Tuning a nanobody against a bacterial NAD-dependent protein deacylase

The surface this nanobody covers on a bacterial NAD-dependent protein deacylase combines loops rich in aromatic residues with stretches of helix bearing both nonpolar and acidic side chains. Every structure and binding effect here, however believable, is computed rather than measured.

Target sequence: MKKIAVLTGAGVSAESGIATFRDSNGLWENHRVEDVASPEGFARDPGLVLNFYNQRRAQLHTVEPNAGHHLVAALEEDYNVTVITQNIDDLHERAGSTNIIHLHGELLKARPARGDGEVVNWTGDIKLGDTDDKGVQMRPHIVWFGEGVPEIENAAEVVSEADLIIIIGTSMQVYPAAGLVGYAANSVPVVYIDPKPTISYELKRRGNIHLIEKGGSEGMALARKMLPELLND

Starting nanobody: ELQLVESGGGLVQAGGSLTVSCAASGFSFRLFDMGWSRQAPGKERELVAAIRTFGDTNYADTVKGRFTISRDNAKNTLYLQMNSLKPEDTAMYYCAKIDSLFGFRGEYWGQGTQVTVSG

Modelled complex:
């Protein structure tokens, strides 16, 4: 079966009602991002940070996958699909995708705040005083500013082996899609689904980029129709 | 742990040259855009050079033609070659990892290396 890498971002989950964008004041859910998405912010006020992510985790239990998620999952009927997502929600999993790389971690997982302890499933609140077996405070398994992205090398390898790349709900202009696409051979077609796509000079120079100027659900339906010709099936 | 360690700064006379470097560890250097920012006393930090994962570069107008950014992905090292230095190039120079998380763009900086241009 042909290998397809699907790169997704916040745009695919927005139709499900997850508010992940900053407001007009540059705040994320009424918080400065440096206060809730950095190791320094966690050290300064761990209770505030834990509560912020507890609220995001509770919200996740109230939303459902949308047609975009389902159409991505449905590609597995005909192709070997890996989803590489910036999203920390589980909506791709719930829609039936079976091979998913979460670049920035997952709301439904937790890990010890320091050291090399295990990442574990965690579906409820993480509270001050919740520790691993060594007494280390648990934190969300989420990548913050200033931290490494452990899954990025695996993602680059998947892209390097792909026969086709789909980009949906995220920009080709910035990390991670901009960097990852470069690991595929120029002969590999890229289908870019965005209602207002912008392509940088280096991406135009690459070539073999196929634009679909639609939202995620309609765009995925159109993309699926294009795949046999682009893959020479 | 993610670390960016700048070195190679110092005192140099106007018209001279200097190379600063940045050793990166704790992340997959080759997969991220990198840059050099500088901050002079009493001024805001400004990005002076950026380099994409596959080598494309961009420069602030004030340094274009005089500064060259480069990267060695095998050594996890970022470089800035500065030629034809002017007193207004005097600043703390910071290596920057360029991040995008949760719809926000951010930079993670090292501690910096001082470049002072006399004359």
């Amino acid at each position: 079966m042909k290998k397809i890498a699907v790169l997704t971002g916040a745009g695919v989950s927005a139709e499900s009602g997850i508010a992940t964008f900053r407001d007009s004041n540059g705040l994320w859910e009424n918080h400065r991002v440096e206060d809730v998405a950095s190791p320094e912010g966690f050290a300064r006020d761990p209770g505030l940070v834990l509560n912020f992510y507890n609220q995001r985790r509770a919200q996740l239990h109230t939303v459902e996958p949308n047609a975009g998620h389902h159409l991505v999952a449905a590609l597995e009927e005909d192709y070997n699909v890996t989803v590489i997502t910036q999203n920390i929600d589980d909506l791709h999993e719930r829609a039936g995708s079976t091979n998913i790389i979460h670049l920035h971690g997952e709301l439904l997982k937790a890990r010890p705040a320091r050291g090399d302890g295990e990442v574990v499933n965690w579906t409820g609140d993480i509270k001050l005083g919740d520790t691993d077996d060594k007494g280390v405070q648990m934190r969300p398994h989420i990548v913050w500013f200033g931290e490494g992205v452990p899954e990025i090398e695996n993602a680059a390898e998947v892209v390097s082996e792909a026969d086709l790349i789909i980009i949906i709900g995220t920009s080709m202009q910035v990390y991670p899609a901009a960097g990852l696409v470069g690991y595929a051979a120029n002969s590999v077609p890229v289908v870019y689904i965005d209602p207002k796509p912008t392509i940088s000079y280096e991406l135009k120079r690459r070539g073999n980029i196929h634009l679909i100027e639609k939202g995620g659900s309609e765009g995925m339906a159109l993309a699926r129709k294009m795949l046999p010709e682009l893959l020479n099936d | 742990e993610l670390q960016l360690v700048e070195s190679g700064g110092g005192l140099v006379q106007a018209g001279g040259s200097l190379t600063v470097s940045c050793a990166a560890s704790g992340f997959s250097f080759r997969l991220f855009d990198m840059g050099w920012s500088r901050q002079a006393p009493g001024k805001e930090r400004e990005l002076v050079a950026a380099i994409r994962t596959f080598g494309d570069t961009n420069y602030a107008d004030t340094v274009k033609g005089r500064f060259t950014i480069s990267r060695d992905n095998a050594k996890n090292t970022l470089y800035l070659q500065m030629n034809s230095l002017k007193p207004e190039d005097t600043a703390m120079y910071y290596c920057a990892k360029i991040d995008s998380l949760f719809g926000f763009r951010g930079e993670y900086w090292g501690q910096g290396t001082q470049v002072t241009v006399s004359g």

Numbering runs sequentially along each chain, without an antibody scheme. All mutations are in the nanobody, and each round builds on the current lead, initially the starting design.

Q: What happens with L31F+F32L+F54N, spanning CDR1 and CDR2?

A: The variant is far less likely to bind, by the model. In the current lead, L31 rests against target I152 and Y183, F32 against target Y175, and F54 against target G182. The variant has no reliable placement, and no single mutation can be blamed.

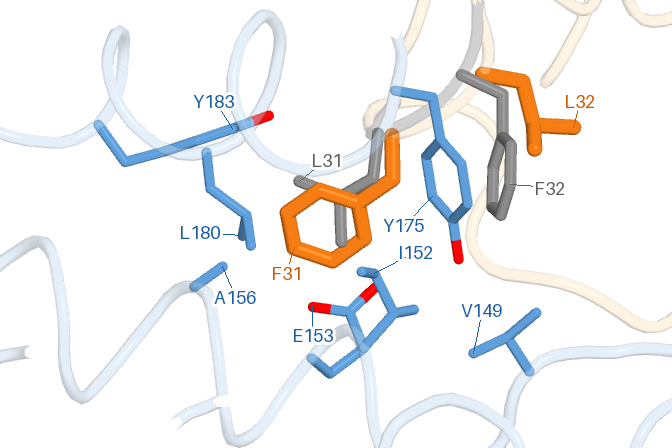
L31F+F32L overlaid on the earlier pose near target I152, Y175 and Y183, with old side chains gray, new ones orange and target residues blue. These views use one predicted model apiece and draw its polar contacts as dashes; only those that persist from model to model count as bonds in the text.

Q: What about L31H alone?

A: It is predicted to impair binding severely. No dependable complex emerges, but the polar histidine ring plausibly suits the patch at target I152 and Y183 less well than a nonpolar leucine.

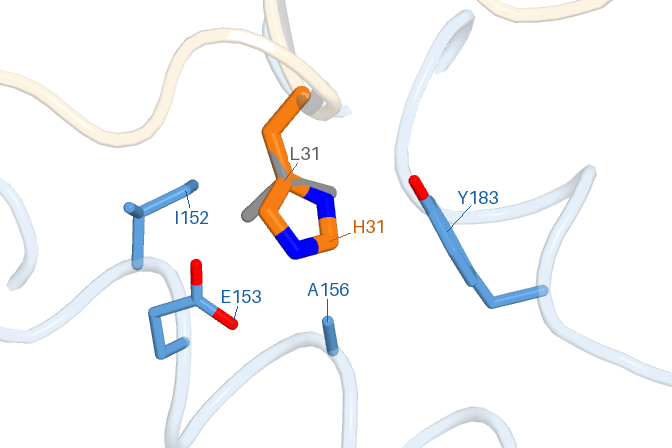
L31H overlaid on the earlier pose near target I152 and Y183.

Q: S28T adds a methyl group in CDR1. How does it fare?

A: By the model, binding becomes much less likely. S28 hydrogen-bonds to target E153. Threonine keeps the hydroxyl, so its branching may be the difficulty, though its placement is too uncertain to tell.

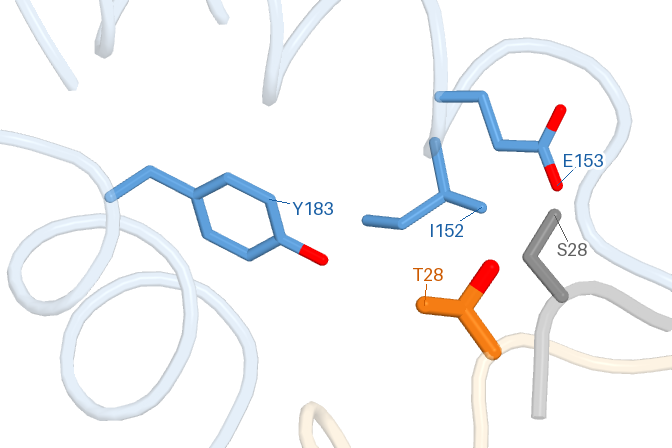
S28T near target I152, E153 and Y183.

Q: Staying in CDR1, what does F27L+R30W do?

A: The pair is predicted to impair binding greatly, leaving no trustworthy pose. R30 lies against target Y183 and hydrogen-bonds to it, which a rigid tryptophan may not reproduce. F27 has no consistent target contact but might support the loop.

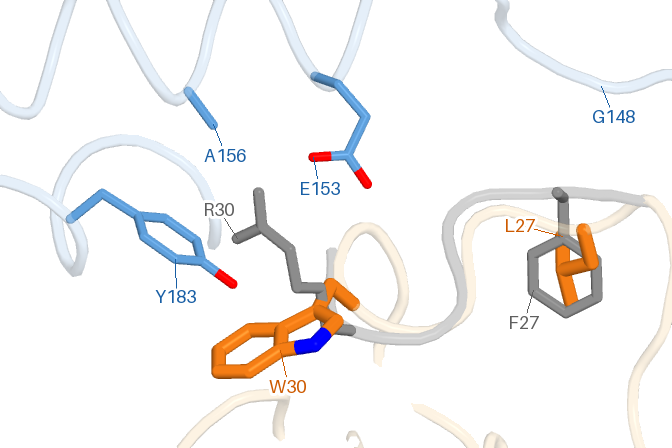
F27L+R30W overlaid on the earlier pose near target E153 and Y183.

Q: In CDR3, what follows from Y108N?

A: This nanobody is far less likely to bind, by the model. Y108 lies against target G146, and a glycine leaves backbone exposed for a ring to cover. Asparagine probably cannot replace that broad surface, although its own contacts remain unresolved.

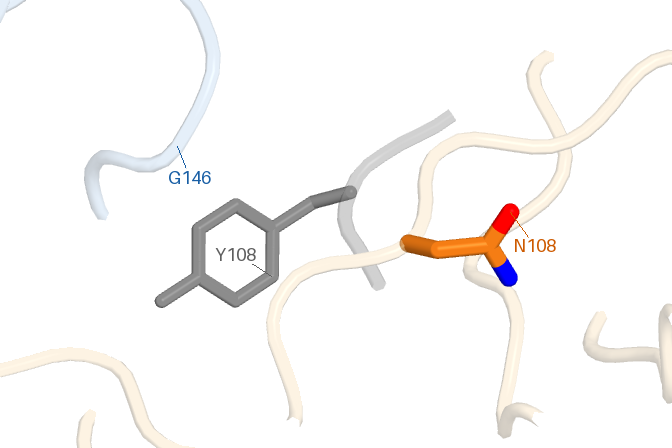
Y108N overlaid on the earlier pose beside target G146.

Q: How does L101M, also in CDR3, compare?

A: It is predicted to impair binding. Methionine retains leucine's contacts with target H104, V143 and W144 but loses target F145, while nanobody F104 loses target W28. The branched leucine may fill this site better and steady its neighbors.

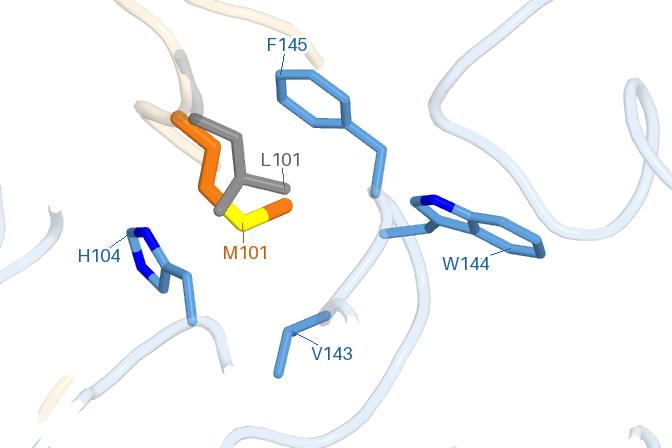
L101M among target H104, V143, W144 and F145.

Q: What should we expect from L31V+G106R, in CDR1 and CDR3?

A: Together they are predicted to improve binding, and the variant becomes the current lead. V31 keeps target I152 and Y183 and adds target Y175 and G179. R106 leans on target F145, which glycine only grazed, while nanobody F54 loses target G182. Added packing could explain the gain, but neither mutation is tested alone.

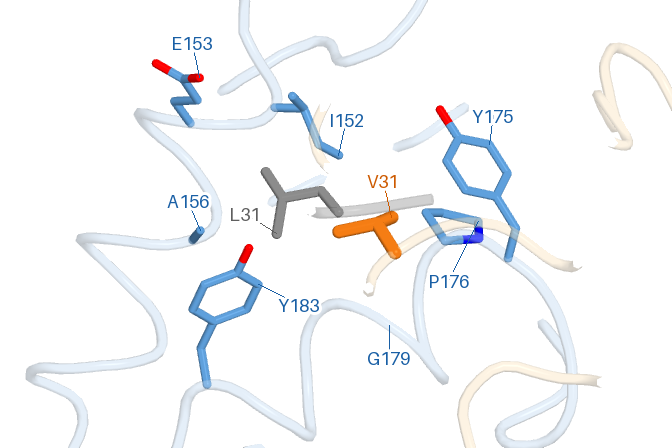
L31V near target I152, Y175, G179 and Y183.

Q: What comes of F102I+F104Q in CDR3?

A: Binding is much less likely, by the model, and the nanobody sits differently. In the current lead, F102 nestles among target F21, W28, A37, I88 and I142, while F104 meets a patch including target R22, L27, W28, V33 and F145. I102 instead contacts target H104, V143, F145 and V149, with backbone hydrogen bonds to target G146 and E147, and Q104 touches target G146. The rings appear to anchor the original arrangement.

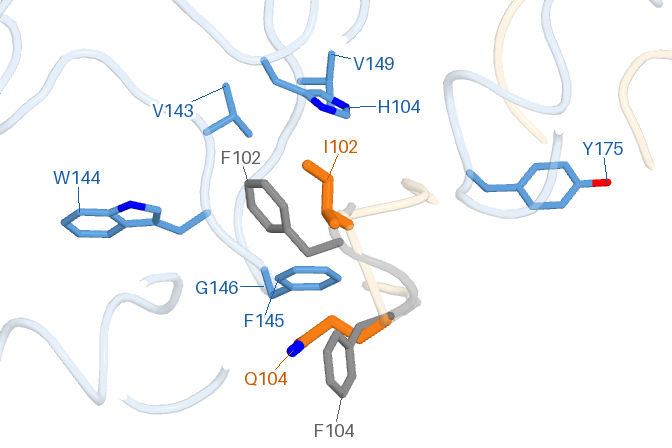
F102I+F104Q near target H104, V143, F145 and G146, with the old binder overlaid on the new pose.

Q: And F54E+F102Y+F104D, across CDR2 and CDR3?

A: This combination is predicted to impair binding. F54 packs against target A178, V181 and L203, whereas E54 only skims that region. Y102 hydrogen-bonds to the backbone of target V143 but loses target F21, I88 and I142. D104 forms a salt bridge with target R22, yet sheds most of the ring's contacts and approaches the negative target E34. Nanobody L101 also loses target V143 and W144. The new polar bonds apparently cannot repay the lost packing.

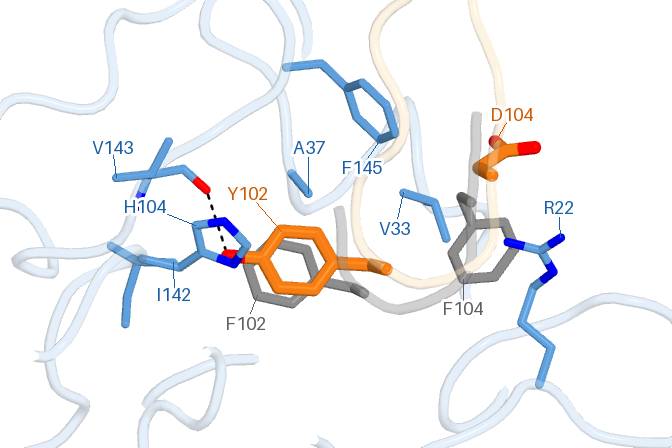
F102Y+F104D near target R22, A37, V143 and F145.

Q: What does F102I do by itself?

A: By the model, it makes the nanobody less likely to bind. Isoleucine keeps target F21 and W28 but loses target A37, I88 and I142, suggesting that it underfills the pocket. Nanobody F104 loses target F145, although nanobody S28 gains target I152.

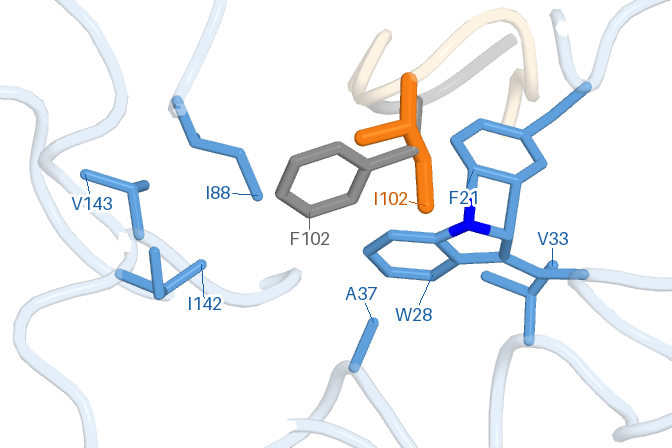
F102I among target F21, W28, A37, I88 and I142.

Q: Elsewhere in CDR3, how does D99F fare?

A: It is predicted to improve binding and joins the current lead. Aspartate touched target F145, and phenylalanine adds target V143, V149 and Y175. A ring probably suits these nonpolar surroundings better than a charge that is costly to bury.

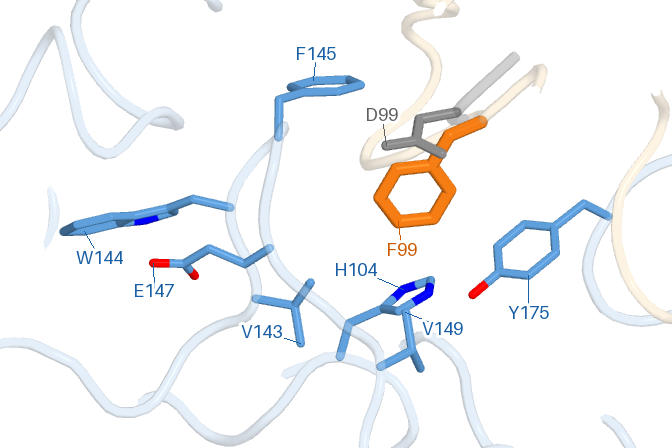
D99F among target V143, F145, V149 and Y175.

Q: What is the effect of V31L+R52N+T53S, in CDR1 and CDR2?

A: The variant is more likely to bind, by the model, and all three mutations carry forward. The restored L31 trades target Y175 for L180. N52 preserves arginine's hydrogen bond to the backbone of target Q173, and position 53 shifts from target G179 to A178. Nanobody S28 regains its hydrogen bond to target E153, nanobody F102 exchanges target A37 for H104, and nanobody D56 no longer holds its charge close to that of target E202. Eased repulsion may help, but the credit belongs to the set.

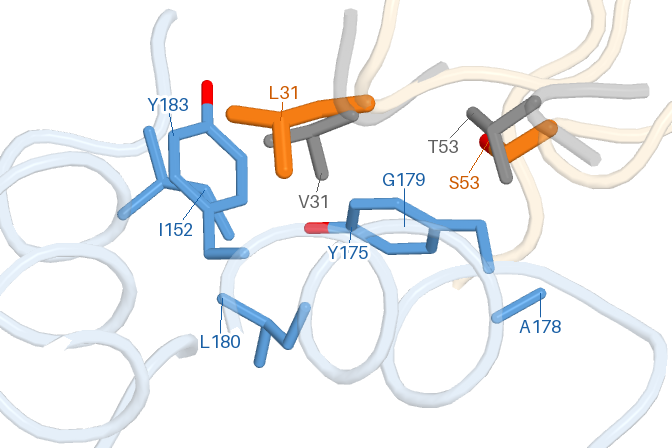
V31L+T53S near target I152, A178, G179, L180 and Y183.

Q: Where does S53M+F104D, in CDR2 and CDR3, take us?

A: It is predicted to impair binding sharply, with no convincing placement. Methionine may crowd target A178, where serine fits, and aspartate removes the ring that covered target L27, W28 and V33. Either or both could be responsible.

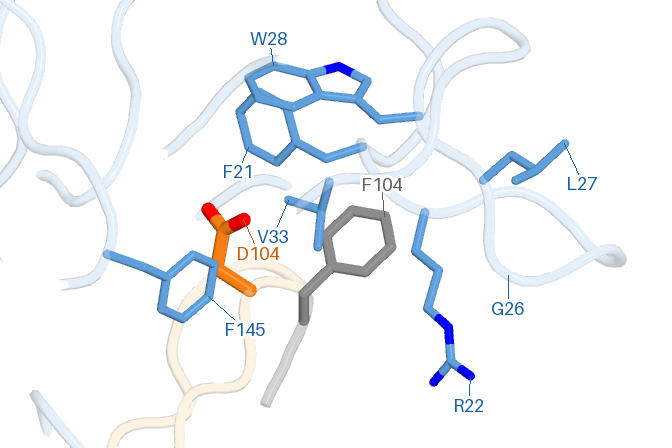
F104D overlaid on the earlier pose near target R22, L27, W28 and V33.

Q: What does F32Y do in CDR1?

A: By the model, binding is about as likely as before, so the current lead keeps F32. Either ring meets target Y175, and the hydroxyl brings no evident new contact. Nanobody F102 loses target H104 without apparent cost.

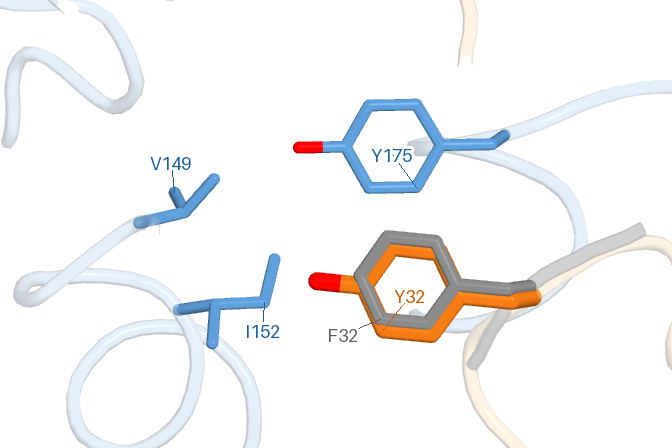
F32Y near target V149, I152 and Y175.

The best design overall carries R52N+T53S+D99F+G106R and is far more likely to bind than the start, by the model, with a confidently predicted interface.

Final nanobody: ELQLVESGGGLVQAGGSLTVSCAASGFSFRLFDMGWSRQAPGKERELVAAINSFGDTNYADTVKGRFTISRDNAKNTLYLQMNSLKPEDTAMYYCAKIFSLFGFRREYWGQGTQVTVSG

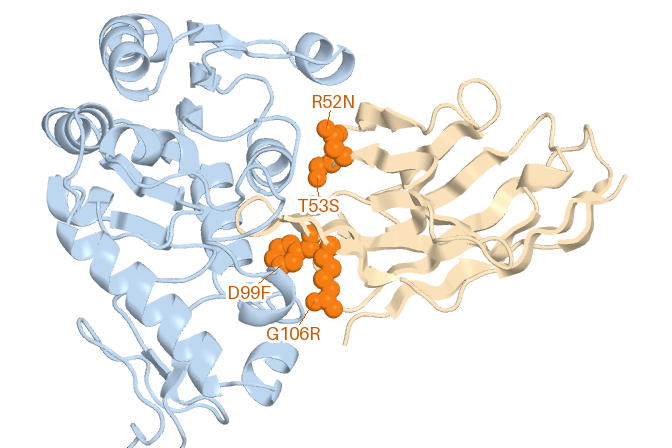
The final complex, with the target pale blue, the nanobody pale orange and side chains that differ from the start as orange spheres.

The predictions favor a nonpolar CDR3 against the target's aromatic loops: phenylalanines at 99, 102 and 104, leucine at 101, and R106 and Y108 covering target F145 and G146. In CDR1 they favor serine at 28 for target E153, arginine at 30 beside target Y183, leucine or valine at 31, and an aromatic ring at 32. In CDR2, the favored combination has N52 bonding to the target backbone, a small residue at 53 and F54 on a nonpolar helical patch. They argue against trading interface rings for smaller or charged side chains, putting histidine at 31, and assuming that conservative swaps such as S28T or L101M are harmless.